Swaps in a minibinder against a DUF5071 protein

The target is a DUF5071 domain-containing protein from Lachnospiraceae.

Target sequence: MSAVIDNLISKEEYNIYVNEYIRDEKLCELAFLLEKEDDNLETYFNTRRYKSKFLWVNILYIIERMSYVKRIEYIPFLIEFLQDVNWPVFRYTISSLMSYKKTDLVPFVEQALWTAYRDDDEMWIAGIARLMEKDNIKQQDFKNPETYDLLKYRDF

Starting binder: SEEKKEEYKKLAEKKLEEFLESLNDLNISPERLKKLKKKVKKRFEKRVEKDLETYFPADLEDFERYMDYFLPNLREDIEESLDRDEDR

Here is the predicted structure of the unmutated complex.
């Protein structure tokens, strides 16, 4: 956790936890600094620090301004934002995930489907199914073709 | 706190009742509508409970804003689900 980043975020125009309207140049500054950190999920991207679910999109705005190599590290975290199709971040998360190469994305989609199945998380399976439909992910894209059968457990 | 959770649940129940009433204008049979409402109510209550476990809104106003955001989206999801059933 960095004192420089903490000081910057405390300013209204950079405050990702409460400001829904952070300008592009501020998001770029935050992304540049946060890309160098390796514990963002526990700190600055910890959703419990955010005033409401409407603010979670600030996390996606920052991640999309990072280098591709760093963005890959967040694929599992982004897939967790698909847990409820009704979350404010859901549609933007779909768009963000569609920007990845399939070879980088699909292994994590497969992992998430099995995790959601083990957890009996029918809403999460439905969200992942929406990603698969939008990004044209098919049964043959999975390492294990049986993964595709899990879609029958989605709630809607 | 437990008092805040109960307050949020009461708001969610009010919003759910209003939402279920709005589904009456769907062009489906009364029997199918009754089954749909039962399924929607069950899934909605499960979603609220999950949200309160994983996320705690700062206040009731933020929670109400969230409810007013997601219910129209849920309506879209229901309509898409009905279309998929017709395509089978």
């Amino acid at each position: 956790m960095s004192a420089v980043i903490d000081n910057l975020i405390s300013k209204e125009e950079y405050n990702i936890y409460v400001n829904e309207y952070i300008r592009d140049e501020k998001l770029c500054e935050l992304a540049f600094l946060l890309e160098k950190e390796d514990d963002n999920l526990e700190t600055y991207f910890n959703t419990r620090r955010y005033k409401s679910k409407f603010l979670w999109v600030n996390i996606l705005y920052i991640i999309e301004r990072m280098s591709y190599v760093k963005r890959i590290e967040y694929i599992p975290f982004l897939i967790e934002f698909l847990q409820d199709v009704n979350w404010p971040v859901f549609r933007y998360t779909i768009s963000s995930l569609m920007s990845y190469k399939k070879t980088d994305l699909v292994p994590f989609v497969e992992q998430a489907l099995w995790t959601a199945y083990r957890d009996d998380d029918e809403m999460w399976i439905a969200g992942i199914a929406r990603l698969m439909e939008k990004d044209n992910i098919k049964q043959q894209d999975f390492k294990n073709p049986e993964t595709y059968d899990l879609l029958k457990y989605r709630d809607f | 706190s437990e008092e805040k959770k109960e307050e949020y649940k009461k708001l969610a129940e009010k919003k759910l009742e209003e939402f279920l009433e709005s589904l009456n204008d769907l062009n489906i049979s009364p029997e199918r509508l009754k089954k749909l409402k039962k399924k929607v109510k069950k899934r909605f209550e499960k979603r609220v409970e999950k949200d309160l476990e994983t996320y705690f809104p700062a206040d009731l106003e933020d929670f109400e804003r969230y409810m007013d955001y997601f219910l129209p989206n849920l309506r879209e999801d229901i309509e898409e689900s009905l279309d998929r059933d017709e395509d089978r």

All structures here are modeled, and the effects on binding are estimates that no experiment has tested.

What happens when the starting binder's third helix takes Y to L at position 66 and Y to T at position 69?

Prediction: The pair is computed to be neutral. The model cannot place the binder reliably on the target with or without these swaps, so no contacts explain the result. The start remains the best design so far.

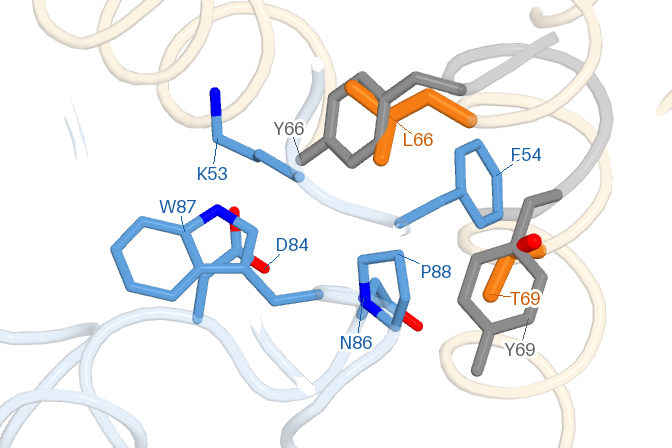
The swaps Y to L at position 66 and Y to T at position 69 near target F54, W87 and P88, with old side chains gray, new ones orange and target residues blue. Throughout, dashed lines are the polar contacts of just the one model drawn; the description keeps to bonds found in a majority of the models.

What about Y to I at position 69, L to S at position 74 and D to Y at position 77, all in the third helix?

Prediction: The computed effect is again neutral. Contacts do emerge: binder I69 rests against target F54, S74 hydrogen bonds to target N86, and Y77 lies against target V85 and R130. They bring no overall gain, and the swaps are dropped.

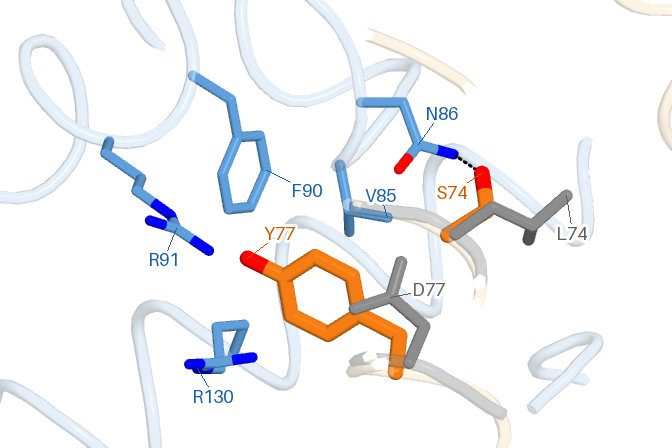
D to Y at position 77 and L to S at position 74, with target V85, N86 and R130.

How does the start respond to F to N at position 70 and E to Q at position 76?

Prediction: These third-helix swaps are computed to make little difference. Both introduce amides, but the binder's placement stays uncertain and neither is kept.

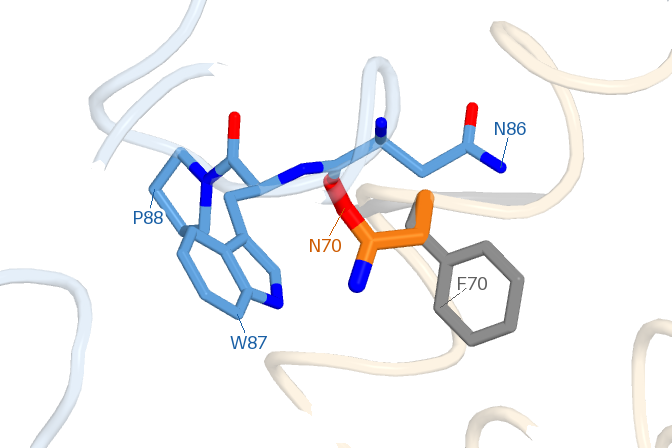
F to N at position 70, with target N86, W87 and P88.

What follows from K to H at position 46 and K to F at position 50, in the binder's second helix?

Prediction: This design is computed to be unfavorable. Rings replace two flexible, positive side chains, but without a dependable docked model the cause is unclear. The start stays.

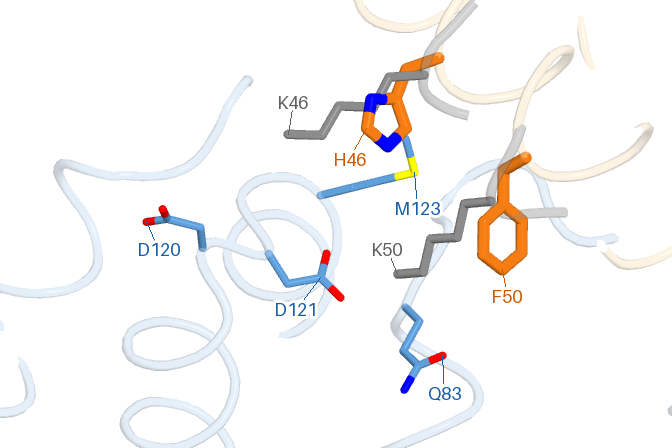
K to F at position 50 and K to H at position 46, with target Q83, D120, D121 and M123.

How does the binder fare with Y to K at position 66 and E to D at position 80?

Prediction: The computed outcome is unfavorable, and the start is retained. The third helix trades a ring for a charge and has one acid shortened, with no reliable contacts to show which matters.

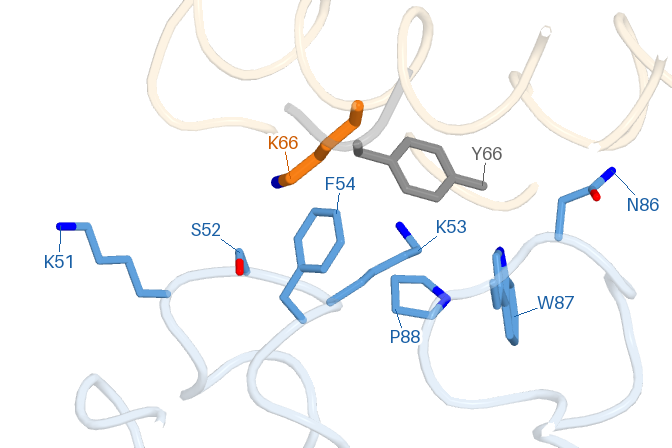
Y to K at position 66, with target K53, F54, W87 and P88.

What comes of F to I at position 56, in a binder loop, and F to Y at position 70?

Prediction: Together they are computed to be strongly favorable, and this becomes the best design so far. The binder now has a well-defined position on the target. Its Y70 lies against target D84 and N86 and hydrogen bonds to D84, plausibly through the hydroxyl that phenylalanine lacks. Binder I56 makes no consistent contact. That points toward Y70, though the swaps are not tested separately and I56 could act through the loop's shape.

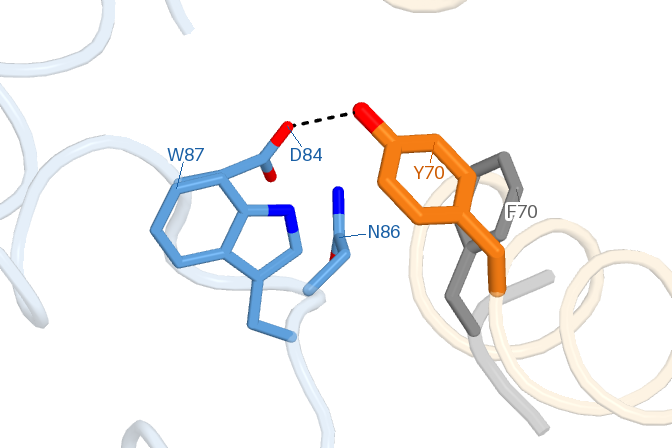
F to Y at position 70, with target D84, N86 and W87.

What if this design takes Y to R at position 55, in the loop, with D to Y at position 62 and R to A at position 65, in the third helix?

Prediction: The combination is computed to be strongly unfavorable and is discarded. Beforehand, binder Y55 hydrogen bonds to the target backbone from Y50 to K53 and nestles against target S52, K53 and W56. Binder D62 forms a salt bridge with target K51, while R65 pairs with target E20 and leans on F54. Afterward the binder has no reliable placement, perhaps because several anchors change at once.

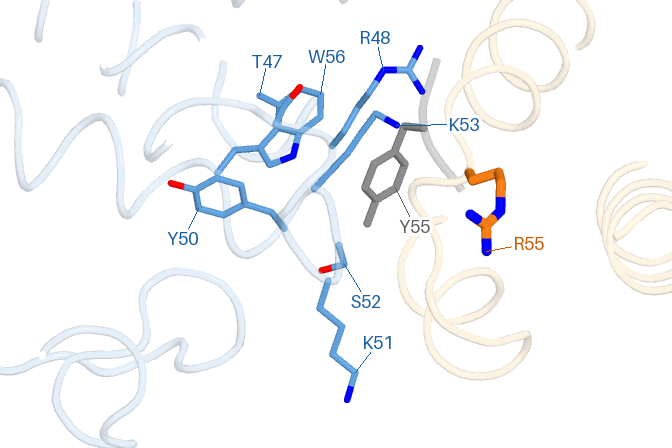
Y to R at position 55, with target Y50, K51, S52, K53 and W56.

What is the effect of D to L at position 62 with Y to W at position 70?

Prediction: This pair is computed to be strongly unfavorable, so neither swap stays. Binder W70 preserves the tyrosine's contacts, including a hydrogen bond to target D84. Binder L62 still touches target K51 but gives up the salt bridge and the contact with S52. Binder A58 also loses a backbone hydrogen bond to K51. New bonds form elsewhere, although binder R84 comes near the like-charged target R154. A looser hold around K51 may contribute to the decline.

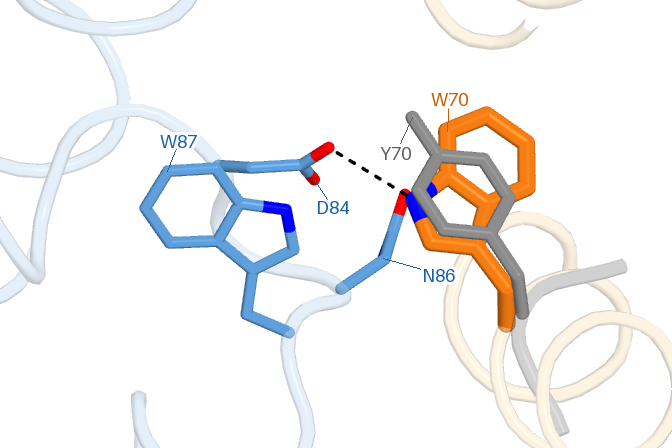
Y to W at position 70, with target D84, N86 and W87.

How do P to E at loop position 57, Y to M at position 69 and L to N at position 74 play out?

Prediction: Their computed effect is strongly unfavorable, and all are dropped. Local contacts explain little: binder residue 57 still only grazes target K51, M69 still meets target F54 and P88, and N74 adds a hydrogen bond to target N86. Elsewhere, binder R47 leaves target W87, and binder D51 loses its salt bridge to target K53 and approaches the like-charged D84. Removing a rigid proline or an aromatic ring may shift the fit.

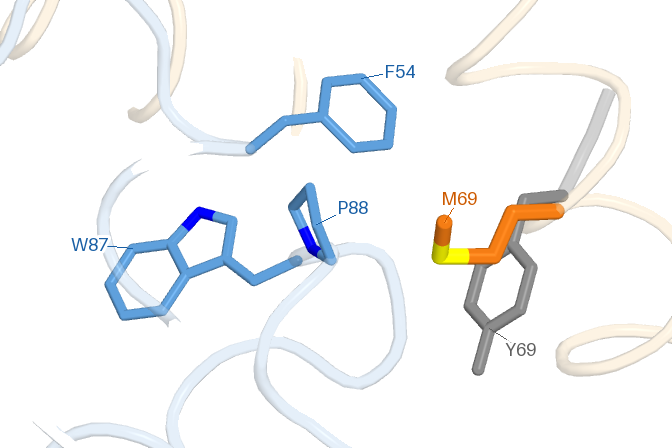
Y to M at position 69, with target F54, W87 and P88 and the old binder laid onto the new pose.

What about K to R at position 39, in the second helix, with Y to Q at position 66 and D to E at position 77?

Prediction: The design is computed to be unfavorable and is set aside. Binder R39 adds a hydrogen bond to the backbone of target D155. However, Q66 loses the tyrosine's packing against target W87 and P88 and its hydrogen bond to W87. Binder E77 keeps the bond to target N86, but loses the salt bridge to R130 and sits near the negative D155. These costs seem to outweigh new salt bridges from binder E76 and E80 to target R91 and R130.

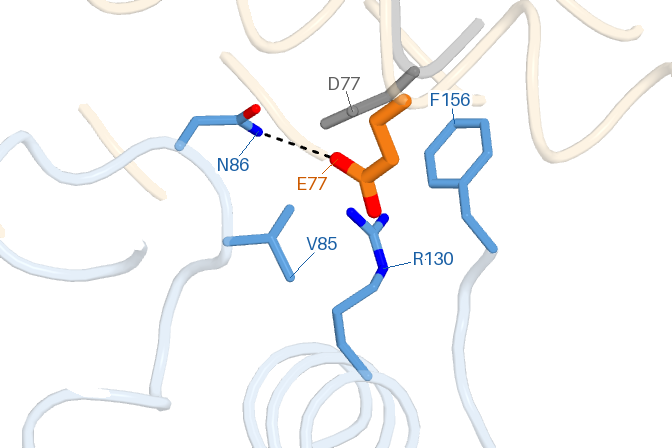
D to E at position 77, with target V85, N86, R130 and F156.

Where do Y to E at position 55 and Y to K at position 66 lead?

Prediction: The result is computed to be strongly unfavorable, and the binder can no longer be placed with confidence. Both tyrosines had packed against target K53, with Y66 also reaching W87 and P88. Flexible, charged side chains probably replace those broad rings poorly. The tyrosines stay.

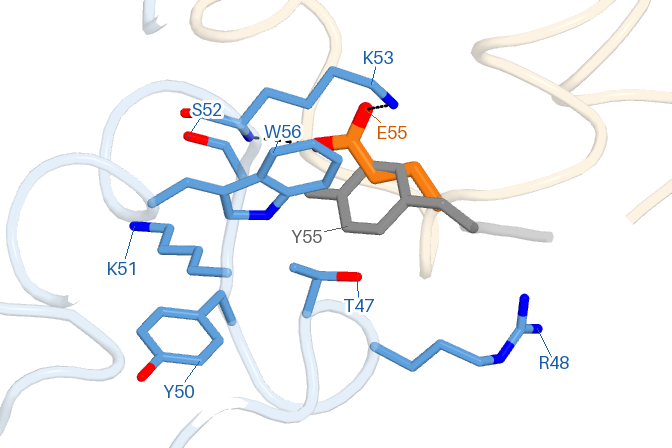
Y to E at position 55, with target Y50, K51, S52, K53 and W56.

What happens with Y to D at position 55 and Y to L at position 69?

Prediction: These swaps are also computed to be strongly unfavorable and are not kept. Binder D55 makes a salt bridge with target K53 but loses the tyrosine's backbone hydrogen bonds and packing. Binder L69 touches target P88 but no longer F54, and binder A58 and D62 let go of target K51. The new charge pair appears to be a poor substitute for a close fit.

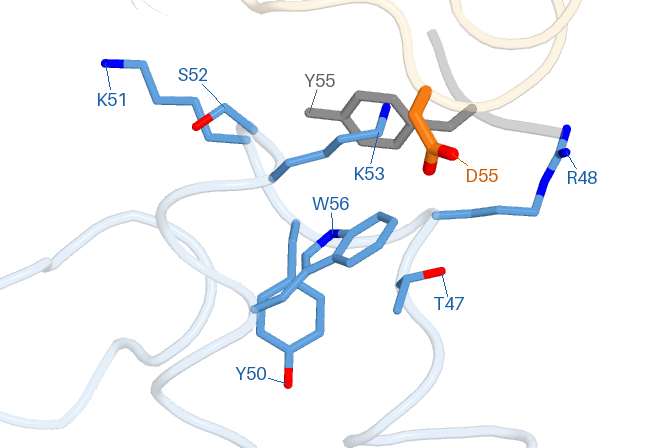
Y to D at position 55, with target Y50, K51, S52, K53 and W56.

How does the binder respond to K to F at position 39 and Y to F at position 69?

Prediction: The pair is computed to be favorable, giving a new best design so far. Binder F39 lies against target D155 as well as F156, the lysine's earlier partner. Binder L74 and S81 gain contact with F156, while L36 loses it. Binder F69 keeps the tyrosine's packing on target F54 and P88, suggesting that the hydroxyl is dispensable. Nonpolar rings plausibly suit both patches, though the credit cannot be divided.

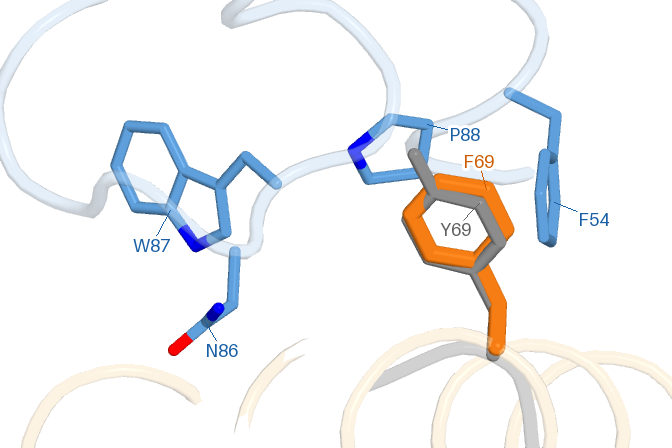
Y to F at position 69, with target F54, N86, W87 and P88.

What if the third helix then takes D to I at position 62, N to S at position 73 and D to N at position 77?

Prediction: Computed to be favorable, all three carry forward into the best design so far. Binder S73 adds a hydrogen bond to target N86, as does the backbone of L74. Binder N77 keeps its bond to N86 and exchanges the salt bridge with target R130 for a hydrogen bond. Binder I62 gives up the salt bridge to target K51 but, unlike the earlier leucine, packs against both K51 and S52. That charge pair is evidently not essential, and the richer bonding around N86 may explain the gain.

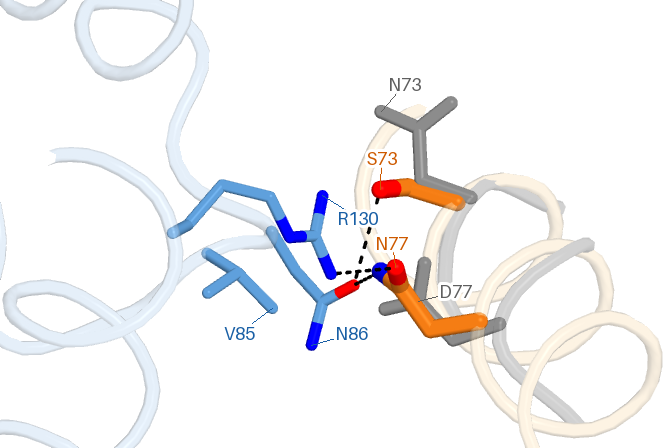
D to N at position 77 and N to S at position 73, with target V85, N86 and R130.

What do T to E at position 54, A to K at position 58 and R to K at position 84 do?

Prediction: They are computed to be neutral, leaving the best design so far unchanged. Binder residue 54, in the second helix, goes from brushing target R48 to bonding with it through its backbone. Loop residue 58 loses a faint contact with target K51. In the third helix, K84 loses the arginine's hydrogen bond to the backbone of target F156 and only skims E133. Gains and losses may cancel.

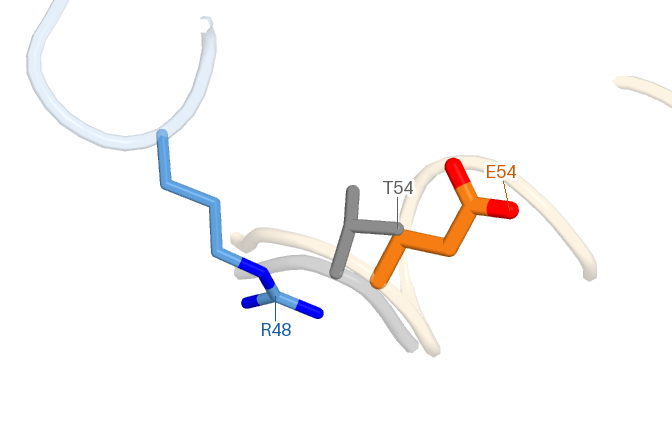
T to E at position 54, with target R48.

What is the outcome of T to D at position 54, Y to I at position 66 and L to H at position 74?

Prediction: The computed effect is strongly unfavorable, with no dependable placement left, and the swaps are dropped. Binder T54 had made little contact. Y66, however, had engaged target K53, W87 and P88, while L74 had packed against target F156 and bonded to N86 through its backbone. Disturbing those two is the likelier cause.

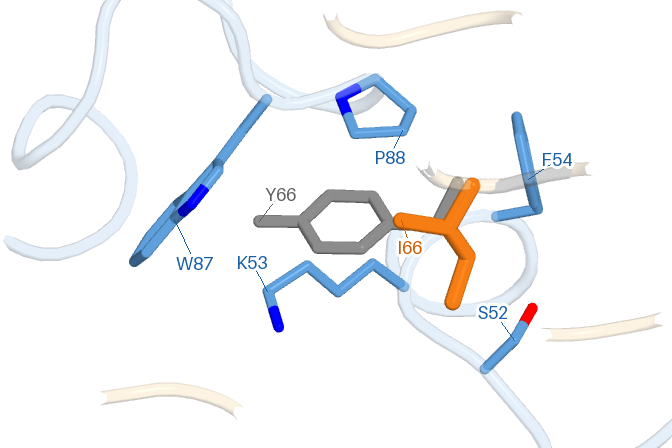
Y to I at position 66, with target K53, F54, W87 and P88.

The best design overall carries F39, I56, I62, F69, Y70, S73 and N77. It is computed to be strongly favorable relative to the start, with a confidently modeled interface.

Final binder: SEEKKEEYKKLAEKKLEEFLESLNDLNISPERLKKLKKFVKKRFEKRVEKDLETYIPADLEIFERYMDFYLPSLRENIEESLDRDEDR

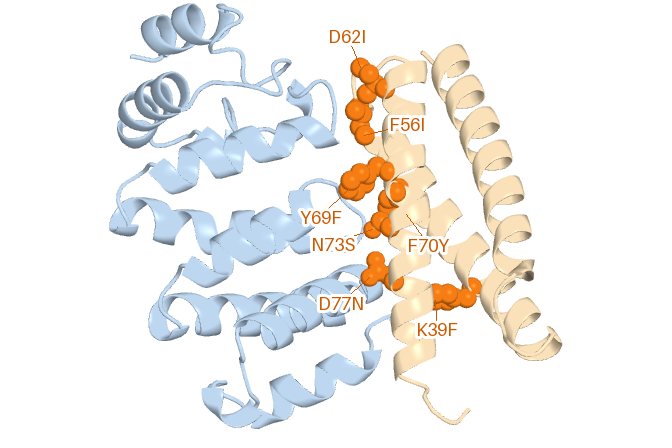
The whole final complex, with the target pale blue, the binder pale orange and side chains that differ from the start as orange spheres.

What does this target want from a binder?

The predictions favor aromatic side chains at the center: binder Y66 against target K53, W87 and P88, F69 against F54 and P88, and Y70 hydrogen bonding to D84. They favor compact, neutral hydrogen bonders at 73 and 77 for target N86, and nonpolar F39, L74 and I78 around target F156. Binder I62 covers target K51 and S52. Salt bridges complete the interface, joining binder R43, R47, D51, R65 and E76 to target D155, D84, K53, E20 and R91, respectively.

The predictions also favor keeping binder Y55. It is not among the final model's main contacts, but every design that puts a charge there fares much worse. Once the binder is docked, they argue against replacing Y66, removing the ring at 69, making 74 polar, or giving up packing just to gain a salt bridge. Because every design combines swaps, these preferences are inferred from groups of changes.